User: The target is a LysR family transcriptional regulator from Eubacteriales.

Target sequence: MVKPMMTVDDVAEVLAYSKSHSYKIIERLNKELESKGYLTRPGMISRKYFYERTGLEMPPEEKGGTANEG

Starting nanobody, numbered sequentially: QVQLVESGGGLVQPGGSLRLSCAASGSISGSIILGWYRQAPGKQRELVAHIFSGDFTFYADSVKGRFTISRDNAKNTVYLQMNSLKPEDTAVYYCNEYRRGSGSSSVYVSHLEESWGQGTQVTVSS

Predicted starting complex, target first:
């Protein structure tokens, strides 16, 4: 199961960034979302938005029946 | 395999500017992350800037406001505009690229295919 929100630690693991850099990435992405009218939370970022902006695909860790949806 | 070649390094006085270029041997349209790292003598290699496929950019604190990363997909080139250079910016600058390998579904940067250039020396002489 994947969570809809990513924490600073989650971002740090994905990007291999420091926690400080990861917080700043989240802050930058949240500012973009706020400019589009979304509510945001410090230190957390929408998983969907994070992967959309970074181009890193969401992991296919759910049940395997939907893996490799081109 | 994409090959990366940096250019534009050199010797510059403090307060000066340089523009680094990184020419790729193939298309960078498929690149997930393009970036610049640097390594000064006796120090660990450190991130300078990343540009992600969505054109989102990230900078290390030490260069924020002075350096600008950009890309030109038509020219298969990544740039680093360096302004207000300081002696502590002296380092070998490396271009790098991350892209998804064949059949991979991983989202972790450590699992992506990684390519590096050979580096270009930047020296800021006081």
């Amino acid at each position: 199961m994947v969570k809809p929100m990513m924490t600073v630690d989650d971002v740090a693991e994905v990007l291999a960034y420091s926690k400080s850099h990861s917080y700043k990435i989240i802050e930058r992405l949240n500012k973009e979302l706020e400019s589009k009218g979304y509510l945001t939370r410090p230190g957390m970022i929408s998983r969907k938005y994070f992967y959309e902006r970074t181009g890193l695909e969401m992991p296919p860790e759910e049940k395997g029946g939907t893996a490799n949806e081109g | 395999q994409v090959q990366l070649v940096e250019s534009g390094g050199g010797l510059v006085q403090p307060g000066g500017s340089l523009r680094l270029s990184c020419a790729a041997s193939g298309s960078i349209s498929g690149s997930i992350i393009l970036g610049w790292y640097r390594q000064a003598p006796g120090k660990q290699r450190e991130l300078v800037a990343h540009i992600f496929s969505g054109d989102f950019t990230f900078y290390a604190d030490s260069v924020k406001g002075r350096f600008t990363i950009s890309r030109d997909n038509a020219k298969n080139t990544v740039y680093l505009q360096m302004n207000s250079l300081k002696p502590e910016d002296t380092a070998v600058y490396y271009c790098n690229e991350y892209r998804r390998g064949s059949g991979s579904s991983s989202v972790y940067v450590s699992h992506l295919e990684e390519s590096w250039g050979q580096g270009t020396q930047v020296t800021v002489s006081s």

Advisor: All structures and binding outcomes here are computed predictions, not measurements.

User: Is binding lost with S53D/F58H?

Advisor: No, predicted binding improves, making this the working design. In CDR2, His58 keeps phenylalanine's packing against target Tyr17, His21 and Ile25, drops Lys24, and adds a hydrogen bond to His21. That bond may explain the gain, since binder position 53 only grazes the target, but neither mutation is tested alone.

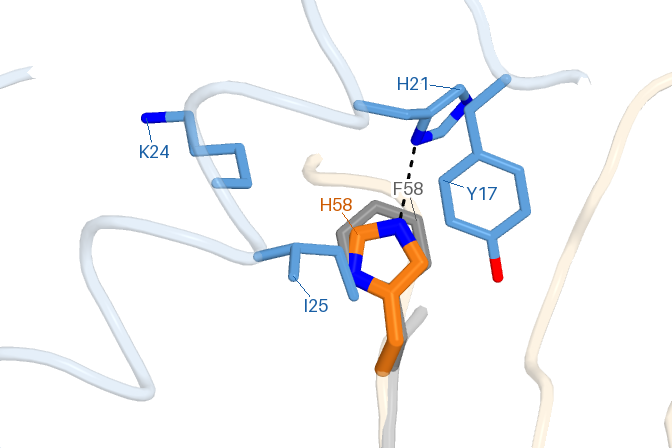
F58H, with the old side chain gray, the new one orange, and target Tyr17, His21, Lys24 and Ile25 blue. Dashes in these pictures mark polar contacts in a single prediction; the text counts only contacts that most of the models share.

User: Tell me if I32S/F56Y compromises binding.

Advisor: Yes, predicted binding is badly compromised. In CDR1, Ser32 hardly reaches target Leu56, where isoleucine packs. In CDR2, Tyr56 loses phenylalanine's contacts with target Ile25 and Glu32. Both mutations probably sacrifice hydrophobic packing.

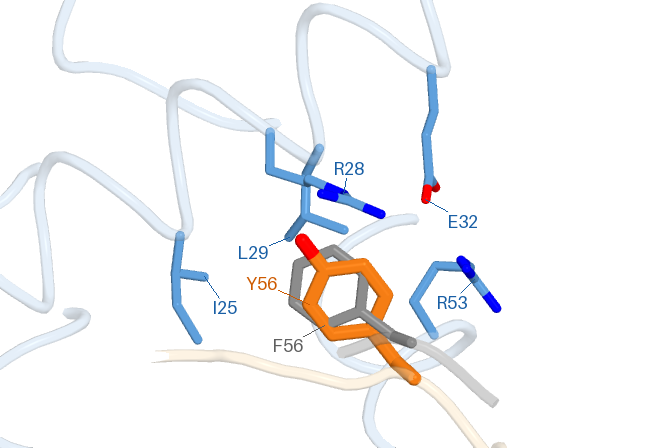
F56Y beside target Ile25, Arg28, Leu29, Glu32 and Arg53.

User: Relative to the working design, is H50F/H58A tighter or looser?

Advisor: Far looser, as modelled. The mutations remove binder His50's hydrogen bond to target Tyr17 and binder His58's to target His21. That may be the cost, but the variant cannot be placed reliably, so its contacts are unknown.

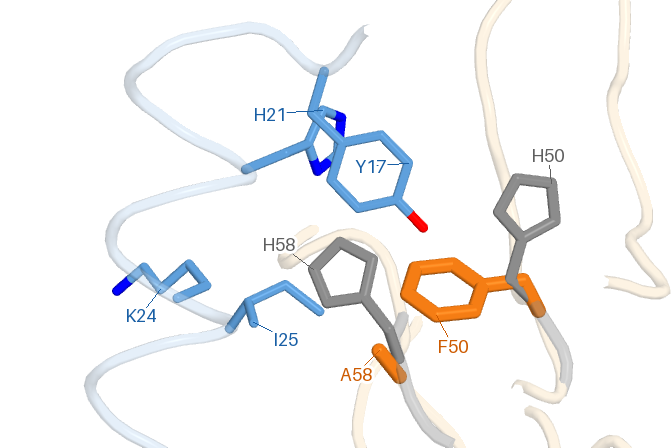
H50F/H58A overlaid on the earlier pose, with target Tyr17, His21, Lys24 and Ile25.

User: What's the verdict on D53S/D55G?

Advisor: Favourable: predicted binding improves, and both mutations carry forward, restoring the original Ser53. These CDR2 positions still only brush the target, but binder Gly54 and Phe56 gain backbone hydrogen bonds to target Thr54 and Arg53, respectively. Added flexibility or reduced negative charge may let the loop settle.

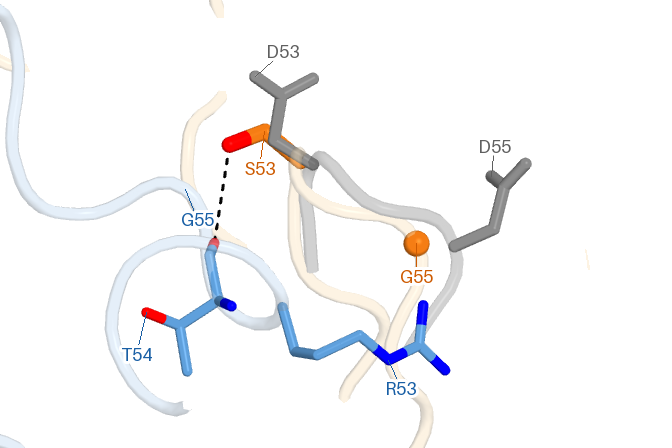
D53S/D55G near target Arg53, Thr54 and Gly55, with the old binder overlaid on the new pose.

User: Is binding lost with G55A/T57V?

Advisor: No, predicted binding is preserved, and the working design stays as it is. Binder Ala55, like glycine, skims target Arg53. Binder Val57 loses threonine's backbone hydrogen bond to target Arg28, suggesting that bond is dispensable.

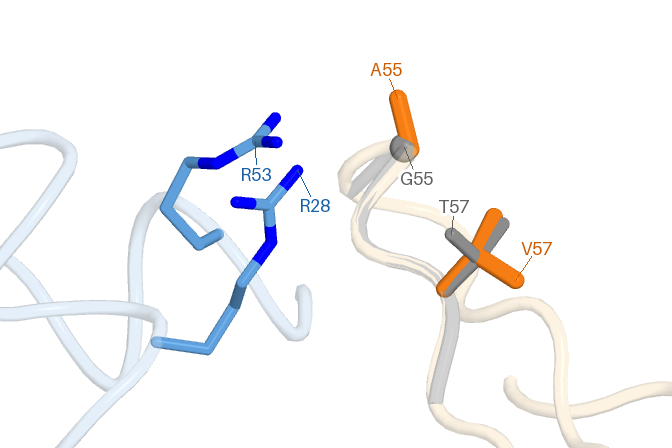
G55A/T57V beside target Arg28 and Arg53.

User: Tell me if G54L/F56W compromises binding.

Advisor: Yes, severely, in the prediction. Both binder positions lose their backbone hydrogen bonds, to target Thr54 and Arg53, and the tryptophan trades target Ile25 for Glu32. The extra bulk may keep the backbones from pairing.

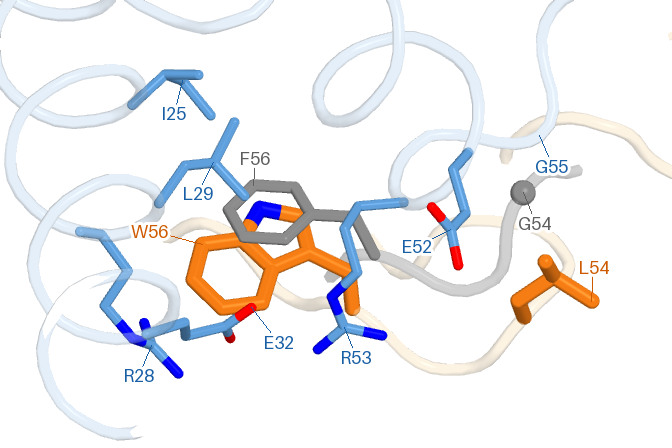
G54L/F56W among target Ile25, Arg28, Leu29, Glu32, Glu52 and Arg53.

User: Is H50Y/F52Y tighter or looser than the working design?

Advisor: It is predicted to be much looser. The hydrogen bond to target Tyr17 passes from binder position 50 to Tyr52, which still rests against target Leu15 and Thr54. Binder Leu47 and His58 both lose their packing on target Tyr17, so the larger rings may crowd this patch.

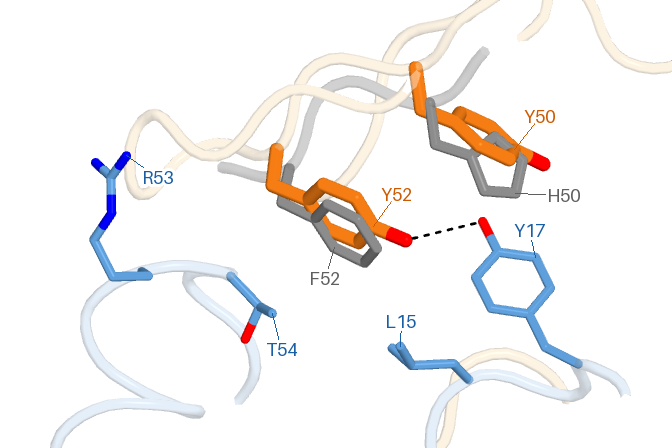
H50Y/F52Y with target Leu15, Tyr17, Arg53 and Thr54.

User: What's the verdict on S53N/V109A?

Advisor: Unfavourable, with much weaker predicted binding. Binder Asn53 gains a backbone hydrogen bond to target Thr54. In CDR3, however, Ala109 loses valine's backbone bond to target Val14 and its packing on Leu15, while binder Tyr108 leaves target Glu13 and Val14. Valine may anchor this loop.

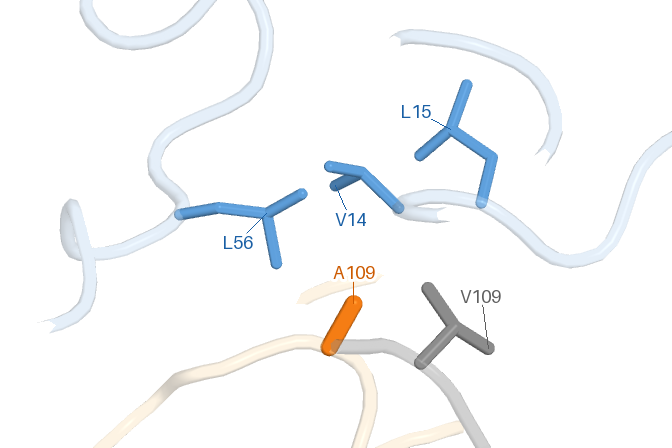
V109A beside target Val14, Leu15 and Leu56.

User: Is binding lost with F52L/Y108R?

Advisor: Yes, predicted binding declines sharply. In the working design, Phe52 lies against target Leu15 and Thr54, and Tyr108 against target Glu13 and Val14. Either ring could matter, but there is no trustworthy structure of the variant to consult.

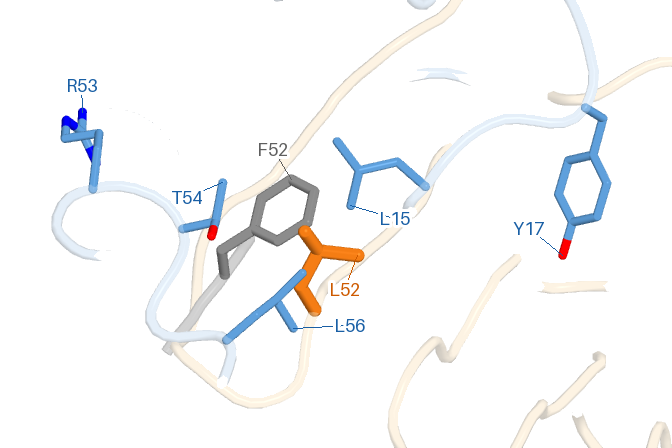
F52L with target Leu15, Tyr17, Arg53, Thr54 and Leu56.

User: Tell me if H50Y/H58I compromises binding.

Advisor: Yes, modelled binding suffers greatly. Binder Tyr50 hydrogen-bonds to target His21 instead of Tyr17, while binder Ile58 leaves both rings and lies against target Ile25 and Arg28. The histidine pair seems to fit these polar aromatic residues better.

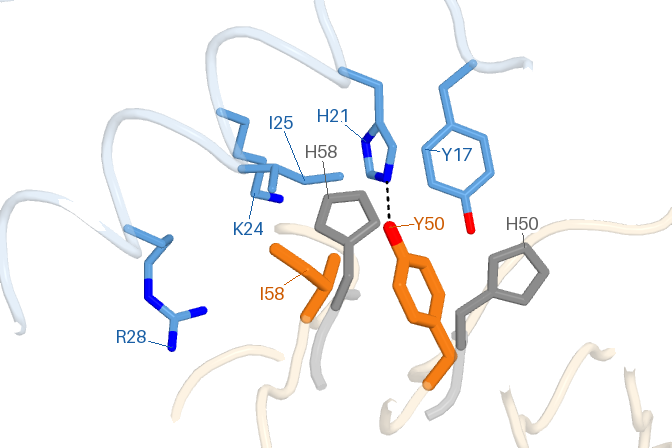
H50Y/H58I with target Tyr17, His21, Ile25 and Arg28.

User: Against the working design, is F52L/R100I tighter or looser?

Advisor: Far looser by prediction, with no dependable placement. Binder Arg100, in CDR3, has no consistent target contact in the working design, so suspicion falls on losing the Phe52 ring, though an indirect effect of R100I remains possible.

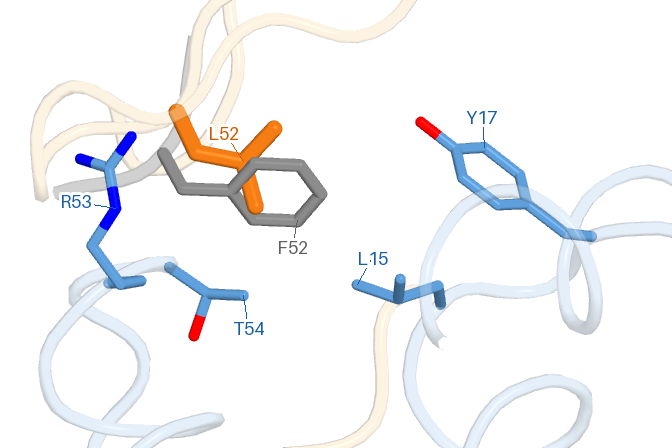
F52L near target Leu15, Tyr17, Arg53 and Thr54.

User: What's the verdict on T57D/V109S?

Advisor: Unfavourable: expected binding is far weaker, despite a new salt bridge from binder Asp57 to target Arg28. Binder Ser109 still hydrogen-bonds to target Val14 but loses Leu15, and binder Tyr108 shifts to target Glu57 and Met58. As with alanine, a smaller residue appears to let CDR3 slip.

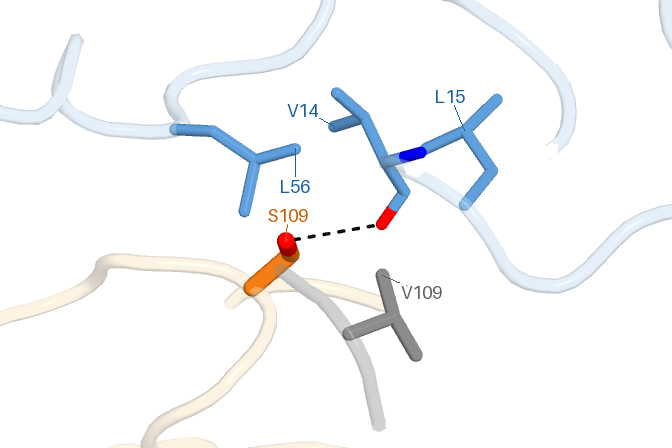
V109S beside target Val14, Leu15 and Leu56.

User: Is binding lost with H58L/Y108S?

Advisor: Yes, computed binding drops steeply. Binder Leu58 keeps target Tyr17 and Ile25 but cannot reproduce the hydrogen bond to His21. Binder Ser108 keeps target Val14 but loses Glu13. Either loss could contribute.

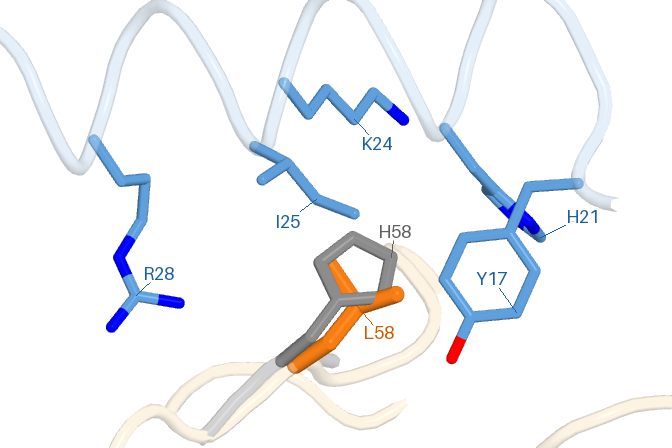
H58L with target Tyr17, His21, Lys24, Ile25 and Arg28.

User: Tell me if F56L/V107Y compromises binding.

Advisor: It doesn't; it strengthens predicted binding and becomes the working design. Binder Leu56 gives up target Ile25 and Arg28 but retains Leu29 and Arg53, including the backbone bond. In CDR3, valine touches target Tyr51 and Glu57, whereas tyrosine spans Glu57, Met58, Pro59 and Pro60. Aromatic rings pack well on prolines, a plausible benefit, though the mutations' effects are not separated.

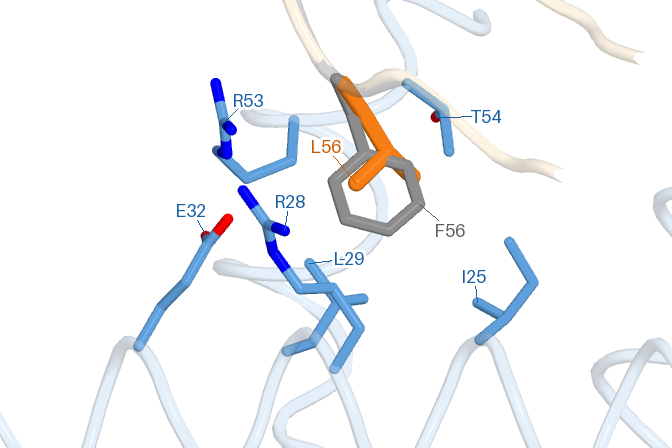
F56L among target Ile25, Arg28, Leu29 and Arg53.

User: Relative to that design, is G55Y/H58L tighter or looser?

Advisor: Much looser, as predicted. Binder Tyr55, like glycine, scarcely meets target Arg53. Binder Leu58 packs broadly but lacks the hydrogen bond to target His21, and framework Leu47 loses target Tyr17. Hydrophobic contact alone seems a poor substitute for histidine.

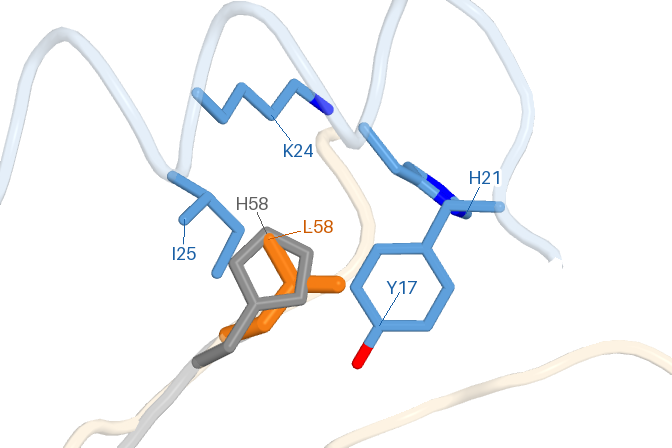
H58L beside target Tyr17, His21, Lys24 and Ile25.

User: What's the verdict on G54R/Y107W?

Advisor: Unfavourable, with weaker modelled binding. Binder Arg54 hydrogen-bonds to target Glu52 and Arg53, but binder positions 54 and 56 lose their backbone pairing with target Thr54 and Arg53. Binder Trp107 keeps the target's prolines but loses Met58. The new bonds apparently fail to compensate.

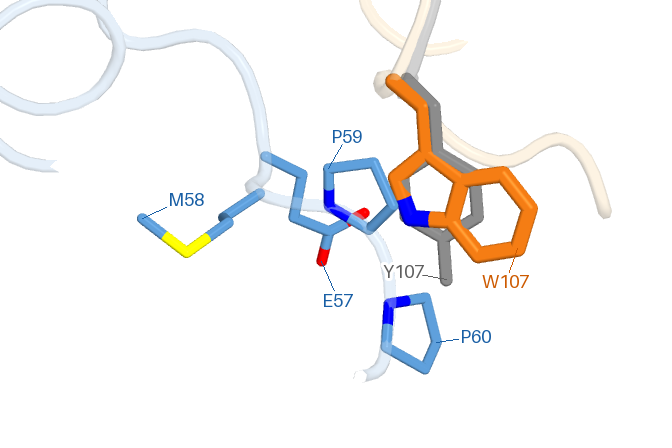
Y107W against target Glu57, Met58, Pro59 and Pro60.

User: Is binding lost with G55D/S106V?

Advisor: Yes, predicted binding falls a long way. In CDR3, Val106 replaces serine's hydrogen bond to target Glu57 with nonpolar contact, probably a poor match for a carboxylate. Binder Asp55 remains peripheral, but it reverses part of an earlier favourable pair and may also cost something.

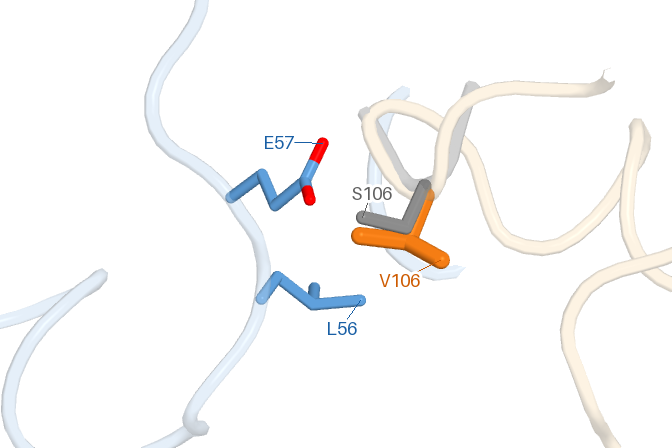
S106V beside target Leu56 and Glu57.

User: Tell me if F52S/Y107F compromises binding.

Advisor: Yes, heavily, according to the prediction. Serine removes the ring that covers target Leu15 and Thr54, while phenylalanine removes only a hydroxyl. F52S seems the likelier cause, but the variant's placement is too uncertain for contacts to tell.

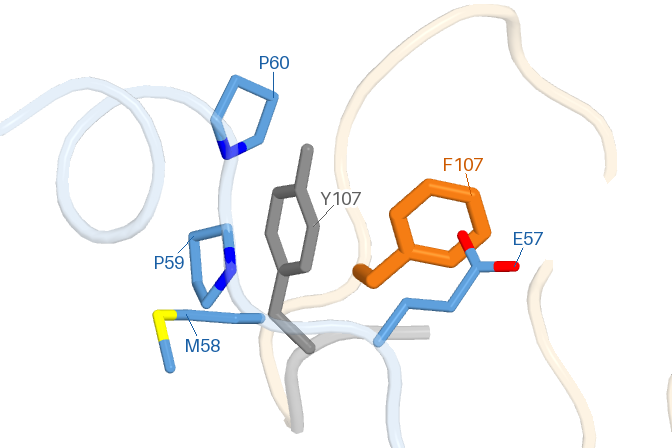
Y107F with target Glu57, Met58, Pro59 and Pro60.

User: Which design is best overall?

Advisor: The one carrying D55G/F56L/F58H/V107Y. It is predicted to bind far better than the start, with a confidently modelled interface.

Final sequence: QVQLVESGGGLVQPGGSLRLSCAASGSISGSIILGWYRQAPGKQRELVAHIFSGGLTHYADSVKGRFTISRDNAKNTVYLQMNSLKPEDTAVYYCNEYRRGSGSSSYYVSHLEESWGQGTQVTVSS

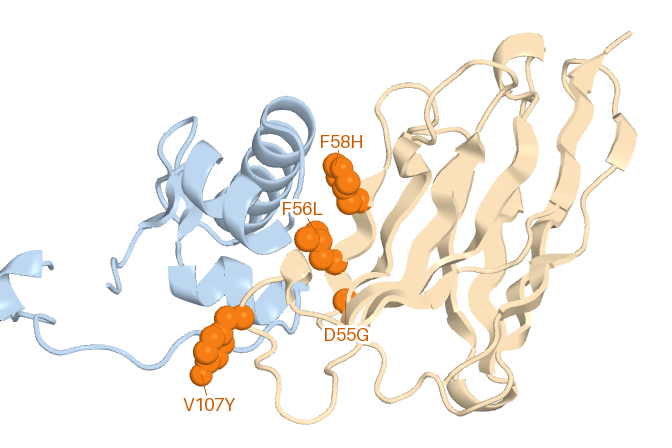
The final complex, with the target pale blue, the binder pale orange, and side chains that differ from the start as orange spheres.

User: What does this target want from a binder?

Advisor: The mutations come in pairs, so individual preferences are inferences. The predictions favour histidines at binder positions 50 and 58, hydrogen-bonding to target Tyr17 and His21, and hydrophobic Phe52 and Val109 against target Leu15. In CDR2, they favour glycines at 54 and 55 and a moderately sized hydrophobic residue at 56, allowing backbone pairing with target Arg53 and Thr54. In CDR3, they favour Ser106's hydroxyl beside target Glu57, Tyr107 along target Glu57 to Pro60, and Tyr108 on target Glu13 and Val14.

Binder positions 55 and 57 appear to tolerate modest changes. The predictions argue against replacing either histidine or Phe52, adding bulk at 54 or 56, or shrinking Val109, even when a new hydrogen bond or salt bridge forms elsewhere.